The starting design is an 84-residue helical minibinder with no reliably predicted way of sitting on its target, a DUF4760 domain-containing protein from Flavobacterium. All structures and effects described here are computed, not measured.

Target: MFSNVSWSSYLTIVAFFVLAWYTYLIFRYYRKNVQDLFKNKIKYPYRKEEFSSGPFSEFKESFSTLEDAEELYNKILTVFTESDTGGLSKAAFKNYIRFILLEYTFVKQSAIRGKINTLAVLESAKYPELLLTSAEMDTLWEEEN

Starting binder: EEEEEEYRRRRRLRRRRMRAEFEAYLKERGYSGNPAEFIKNGKFTQEEAYFLLFQLDLLYEDDEVDAEEYKSLKKRAFKIIREP

Predicted starting complex, target first:
């Protein structure tokens, strides 16, 4: 037994320092990602009762695209309500919708785009000042200018 | 589970990209690139107000603004974009 070996003590101290360093880095790095993962499901004001049947389930799109389509539709419903309550002009409302649609490029490139247009036009009938035609709604997917 | 994880990953990446694009837009306009500071302190054009409405929803989803702040800032943005 070699009692004069100081390498064990040195390695123990270095290992502790390295572990403390990695623990700090892991905690700092994963803390931000863990907060995102542990957040409650983000809730939008939406009308769950109106669309409990899953209006996009008929499409042969990926699960992620179908979920994006449902999210987009709920946002559109919210924008109608907010625009009406907030007194937005039709031009301002259309620009609001256009910026929201920019977030959903996979839906834009999917067969679901037409269904979103149809549903938005139908919803617009509830709001005479925000009434959309199918052509108007479809142009909102494209960047102005 | 895998579908749920992929959805959350895609959603997070989409939000990061859109936020980065908005921050780049603000930097081109001469702002610091922090949307929360721009929303709270900025004087903005009508076109910028549309960007603010979108970013405000993202900030609320990320818990960077609370519900009272969200409501107040949203009302402020609506006043700017409201047209006769």
């Amino acid at each position: 037994m070699f009692s004069n070996v100081s390498w064990s003590s040195y390695l123990t101290i270095v290992a502790f320092f390295v572990l403390a360093w990695y623990t700090y880095l892991i905690f700092r790095y994963y803390r931000k990602n863990v907060q995102d993962l542990f957040k409650n499901k983000i809730k939008y004001p939406y009308r769950k009762e109106e669309f409990s049947s899953g209006p996009f389930s008929e499409f042969k799109e990926s699960f992620s695209t179908l979920e994006d389509a449902e999210e987009l539709y709920n946002k559109i419903l919210t924008v109608f309500t907010e625009s009406d309550t907030g007194g937005l002009s039709k031009a301002a409302f259309k620009n609001y919708i256009r910026f929201i649609l920019l977030e959903y490029t996979f839906v834009k490139q999917s067969a679901i785009r037409g269904k979103i247009n149809t549903l938005a036009v139908l919803e617009s009938a509830k709001y005479p000042e925000l009434l959309l035609t199918s052509a108007e709604m479809d142009t909102l997917w494209e960047e102005e200018n | 589970e895998e579908e749920e994880e992929e959805y959350r990953r895609r959603r997070r990446l989409r939000r990061r990209r859109m936020r980065a694009e908005f921050e780049a837009y603000l930097k081109e306009r001469g702002y610091s690139g922090n949307p929360a500071e721009f929303i709270k302190n900025g004087k903005f054009t009508q076109e910028e107000a549309y960007f603010l409405l979108f970013q405000l929803d993202l900030l609320y989803e990320d818990d960077e603004v609370d519900a009272e702040e969200y409501k107040s800032l949203k009302k402020r943005a609506f006043k700017i974009i409201r047209e006769p």

## Round 1: E61P

Problem: Characterise the predicted effect of the binder replacement E61P on binding.

Solution: Unfavourable: predicted binding suffers. Neither version docks convincingly. Proline may disturb helix 3 here, since it lacks the backbone NH that helical hydrogen bonds use.

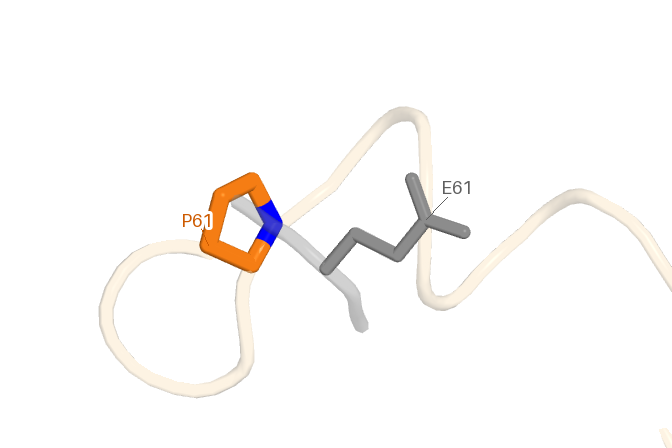
E61P, overlaid on the new pose with no target residue in range; close-ups show old side chains gray, new ones orange and target residues blue. Throughout, dashed lines are the polar contacts of just the one model drawn; the text goes by what most predictions agree on, which may be fewer bonds.

## Round 2: R11L

Problem: With R11L, would you predict a stronger or weaker binder?

Solution: Weaker. Leucine removes a positive charge from helix 1, but the placement is uncertain before and after, so no lost contact can be identified.

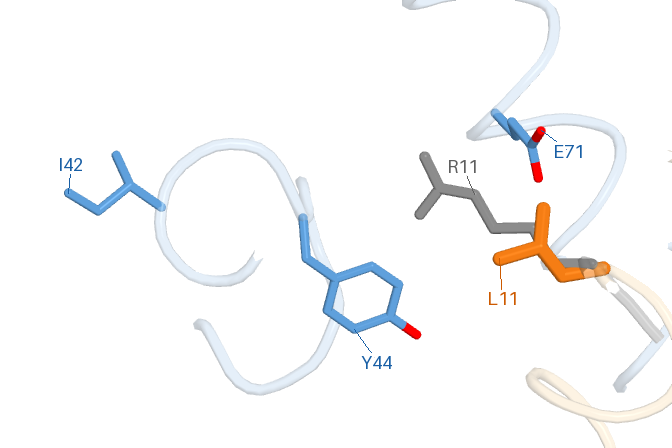
R11L with target I42, Y44 and E71.

## Round 3: R11W

Problem: Is R11W expected to increase affinity?

Solution: No; a decrease is expected, and the pose stays unresolved. Both a branched and an aromatic hydrophobe fare worse than arginine, suggesting that its charge is useful.

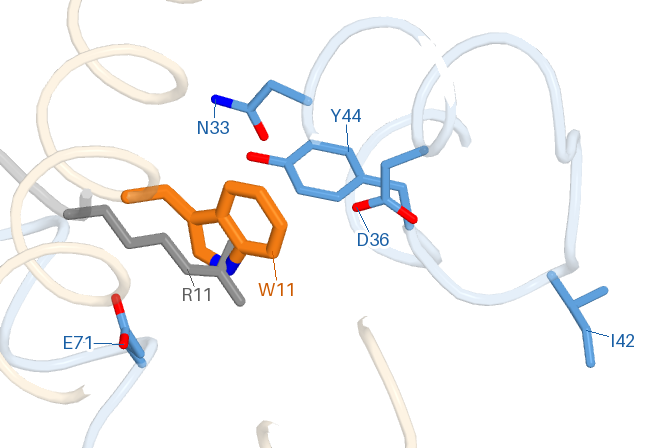
R11W with target N33, D36, I42, Y44 and E71.

## Round 4: L58A

Problem: Characterise the modelled binding outcome of L58A.

Solution: Impaired binding in the model. Alanine removes hydrophobic bulk from helix 3, but with no dependable pose, contacts cannot explain the decline.

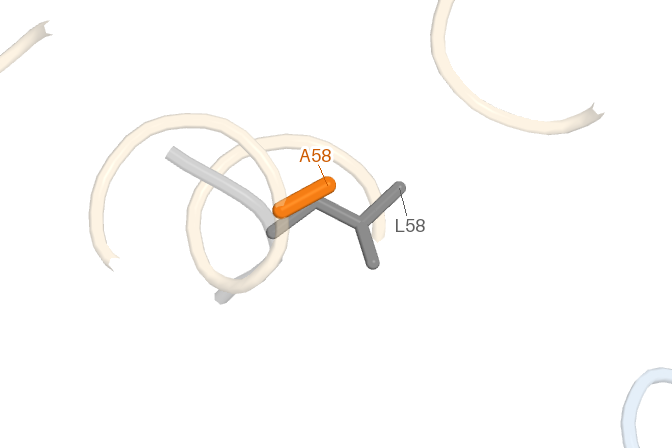
L58A, overlaid on the new pose with no target residue in range.

## Round 5: Y50M

Problem: Does Y50M weaken predicted binding?

Solution: Yes, it does. A flexible chain replaces an aromatic ring in helix 3. The ring may offer a better packing surface, though neither design settles on the target.

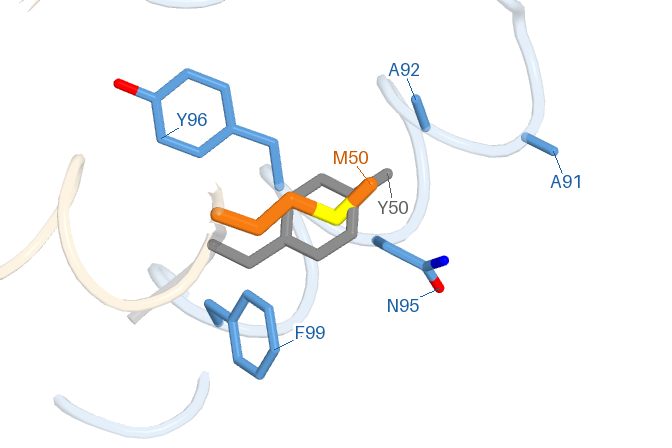
Y50M with target A91, A92, N95, Y96 and F99.

## Round 6: Y7N

Problem: Could you check whether Y7N gives the target a stronger predicted partner than the running best?

Solution: No, a weaker one. Asparagine is smaller than tyrosine and tends to suit helices poorly, which may matter in helix 1. The docking remains uncertain, and the starting design is still the running best.

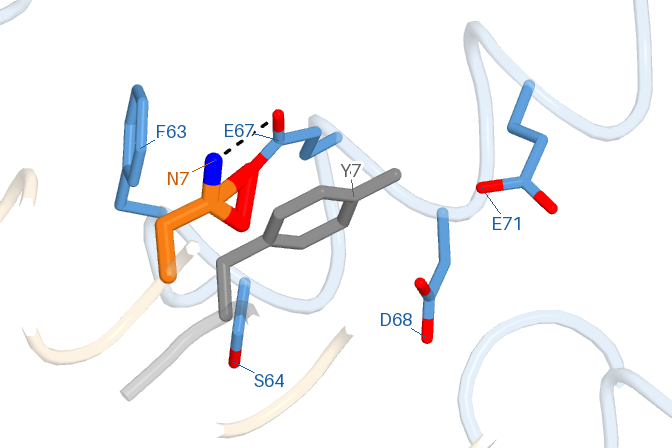
Y7N with target F63, S64, E67, D68 and E71.

## Round 7: F54V

Problem: Characterise the predicted effect of F54V on binding.

Solution: Strongly favourable: predicted binding improves greatly. A well-defined pose appears, with V54 in helix 3 resting against target F99 and I100. Phenylalanine is plausibly too bulky for this hydrophobic patch, whereas valine lets the helix settle while still supplying a nonpolar surface. F54V is carried forward.

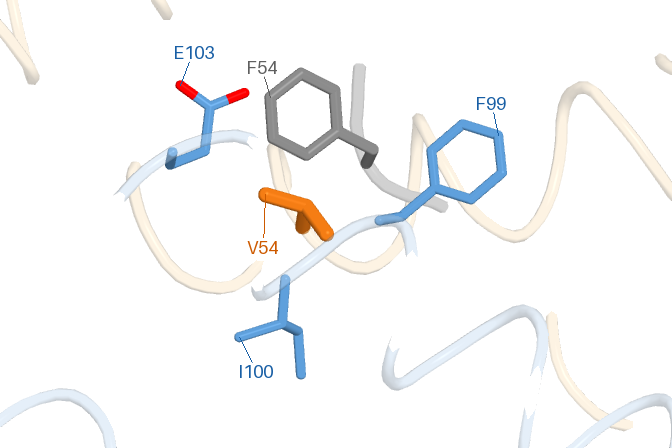
F54V with target F99, I100 and E103.

## Round 8: M18L

Problem: With M18L, would you predict a stronger or weaker binder?

Solution: Weaker. Both side chains lie against target E103 from helix 1, but the binder shifts. Its R82 gains contact with target L88, while its Y7 leaves target F63 and its V54 leaves target I100. The lost packing may outweigh the gain, so methionine stays.

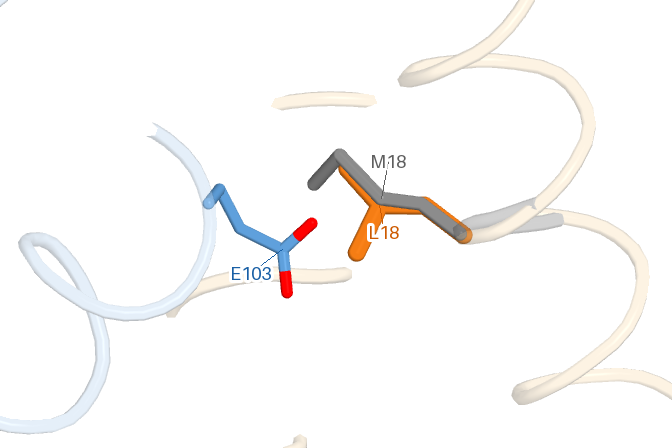
M18L, overlaid on the new pose, with target E103.

## Round 9: Y50F and V54S

Problem: Are Y50F and V54S together expected to increase affinity?

Solution: No; a large decrease is expected, and the defined pose is lost. Beforehand, binder Y50 lies across target A92, N95, Y96 and F99, and binder V54 meets target F99 and I100. Putting a polar serine against that greasy patch is a plausible cause, but Y50 loses its hydroxyl at the same time, so the effects cannot be separated. Neither replacement is kept.

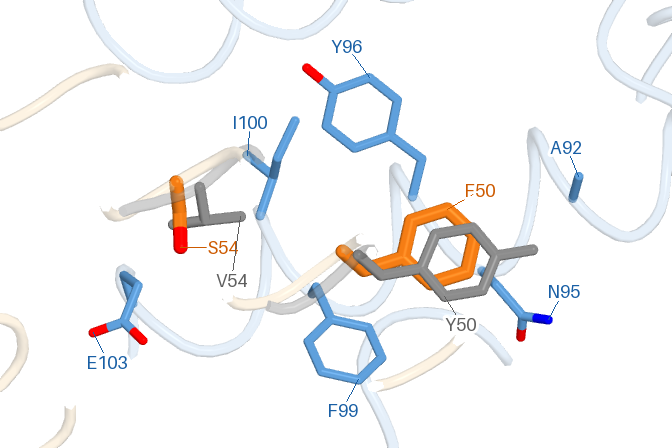
Y50F and V54S, overlaid on the earlier pose, with target A92, N95, Y96, F99, I100 and E103.

## Round 10: E3A

Problem: Characterise the modelled binding outcome of E3A.

Solution: Essentially unchanged binding in the model. The pose moves, yet alanine touches target F63 as glutamate does, suggesting that this contact at the start of helix 1 needs no charge. The running best stands.

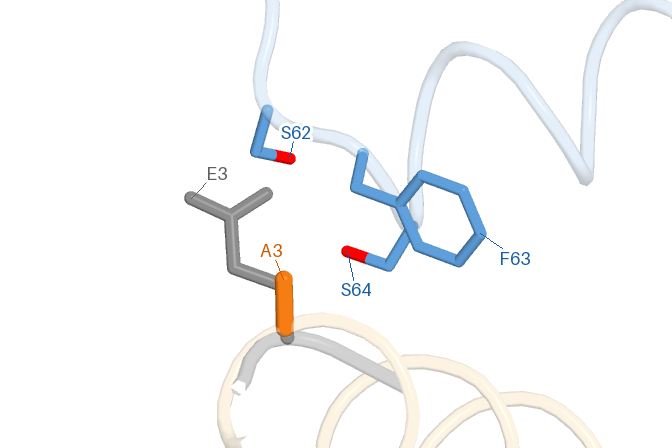
E3A with target S62, F63 and S64.

## Round 11: E3P

Problem: Does E3P weaken predicted binding?

Solution: No, it strengthens it. Binder position 3 still meets target F63. Since alanine brings no gain, removing the charge is unlikely to be the whole explanation. Proline is well tolerated in a helix's first turn, and its rigid ring may sit favourably against the aromatic face. E3P joins the running best.

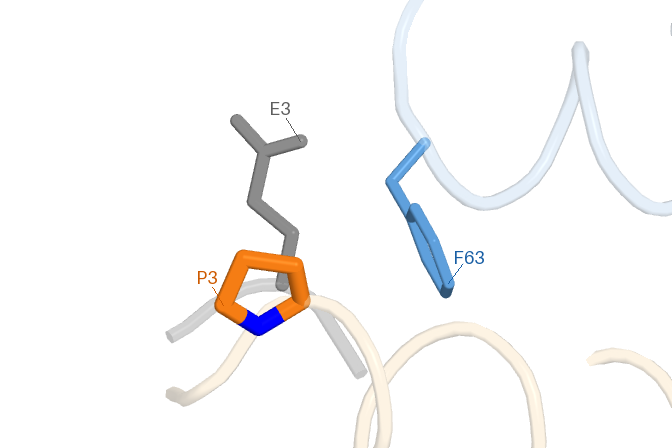
E3P, overlaid on the new pose, with target F63.

## Round 12: Q46E and A67E

Problem: Could you check whether Q46E with A67E gives the target a stronger predicted partner than the running best?

Solution: Yes, a stronger partner. Neither binder position, 46 in helix 3 or 67 in helix 4, holds a steady target contact before or after. Elsewhere, binder R10 gains a hydrogen bond to the backbone of target S64. The benefit appears indirect and cannot be assigned to either glutamate alone. Both are carried forward.

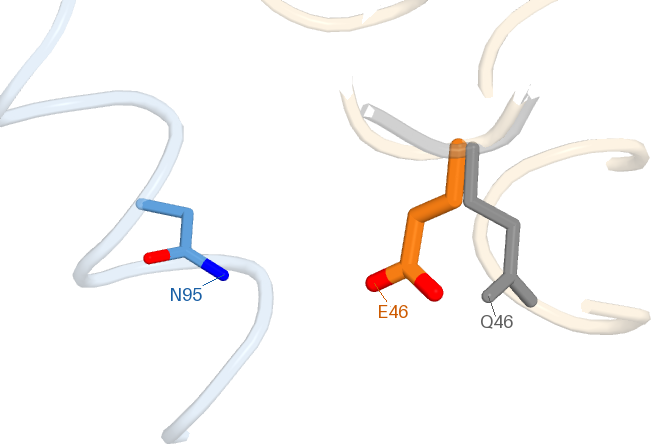
Q46E, overlaid on the new pose, with target N95.

## Round 13: R8L

Problem: Characterise the predicted effect of R8L on binding.

Solution: Neutral: predicted binding is about the same. This helix 1 arginine has no lasting target contact, and leucine only grazes target L37, probably burying too little surface to matter. It is not adopted.

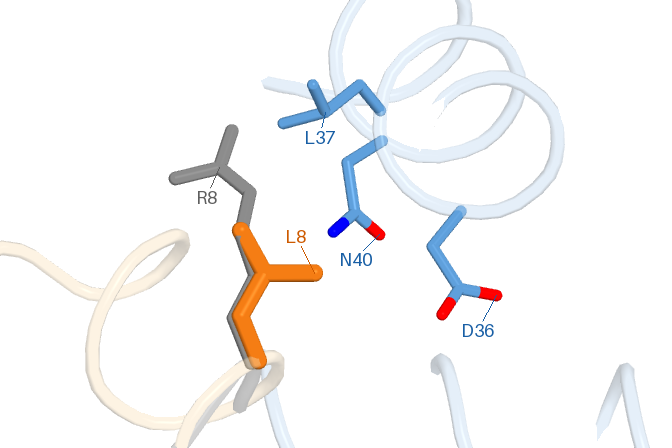
R8L, overlaid on the new pose, with target D36, L37 and N40.

## Round 14: M18L

Problem: With M18L made on the present running best, would you predict a stronger or weaker binder?

Solution: Neither; comparable to before. Leucine again preserves the contact with target E103, and binder V54 again loses target I100. This time binder Y7 does not lose target F63, which may explain the milder result than in round 8. Methionine is retained.

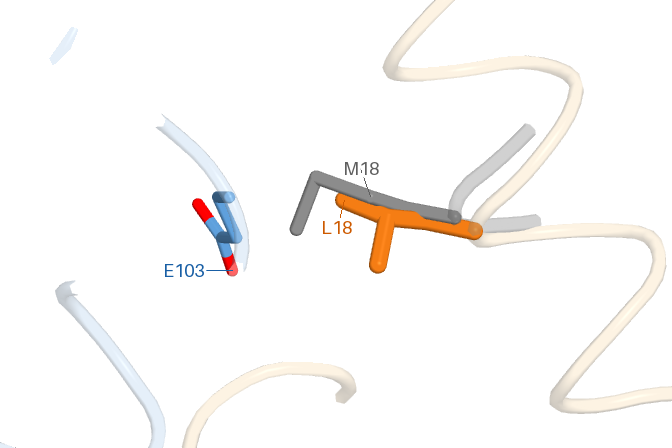
M18L with target E103.

## Round 15: E1H and K75E

Problem: Are E1H and K75E together expected to increase affinity?

Solution: No; little change is expected. Binder position 1, at the chain's tip, and position 75, in helix 4, make no steady target contact in either form. Binder D63 comes near the like-charged target D36, with no evident net cost. The pair is left out.

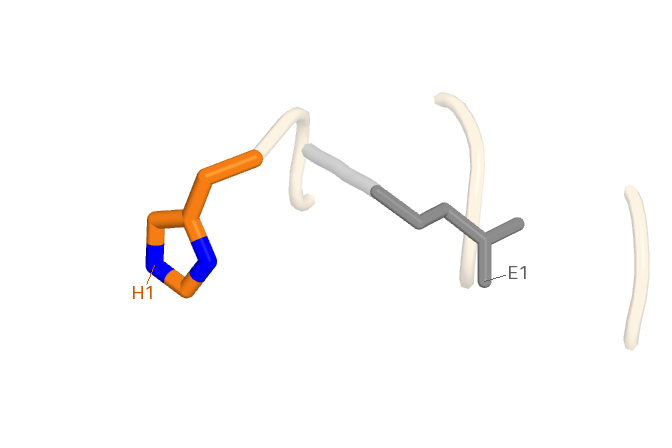
E1H, overlaid on the new pose with no target residue in range.

## Round 16: F51W

Problem: Characterise the modelled binding outcome of F51W.

Solution: Much the same binding in the model. Either aromatic side chain leans on target F99 from helix 3. There seems to be room for tryptophan, but its larger ring finds no new partner, and phenylalanine stays.

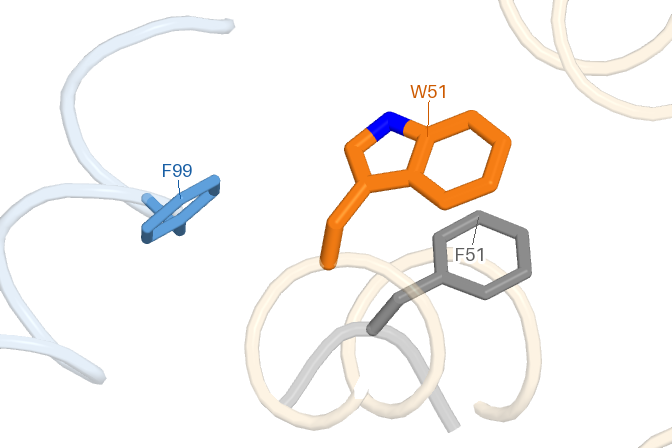
F51W with target F99.

## What the target wants

The best design overall comes from round 12 and carries E3P, Q46E, F54V and A67E. It has a well-defined modelled interface and far better predicted binding than the start.

Final binder: EEPEEEYRRRRRLRRRRMRAEFEAYLKERGYSGNPAEFIKNGKFTEEEAYFLLVQLDLLYEDDEVDEEEYKSLKKRAFKIIREP

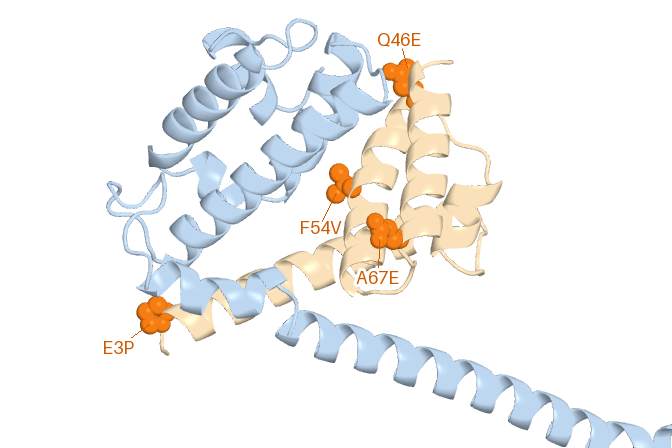
The final complex, with the target pale blue, the binder pale orange and side chains that differ from the start as orange spheres.

The predictions favour a close hydrophobic fit around target Y96, F99 and I100. Binder position 54 does best with compact, nonpolar valine, flanked by aromatics at 50 and 51 and leucine at 53. Helix 4 extends this surface, with binder F78 and I81 against target L88. At its edge, binder K74 forms a salt bridge with target E82, and binder R82 hydrogen-bonds to the backbone of target G86. These helix 4 positions are untested by replacement.

Along helix 1, the models favour rings near target F63 and positive charge facing the target's acidic residues. Binder P3 and Y7 meet F63, and Y7 also hydrogen-bonds to target E71. Binder R10, R11, R14 and R17 pair with the acidic stretch formed by target D68, E71 and E103, which may explain why hydrophobes at position 11 fare poorly.

The predictions argue against phenylalanine at binder position 54, the combination of Y50F and V54S, and proline at 61. They also disfavour giving up Y7, R11, Y50 or L58, though those single replacements are tested only on the uncertainly docked start. Leucine at 8 or 18 and tryptophan at 51 offer no predicted gain.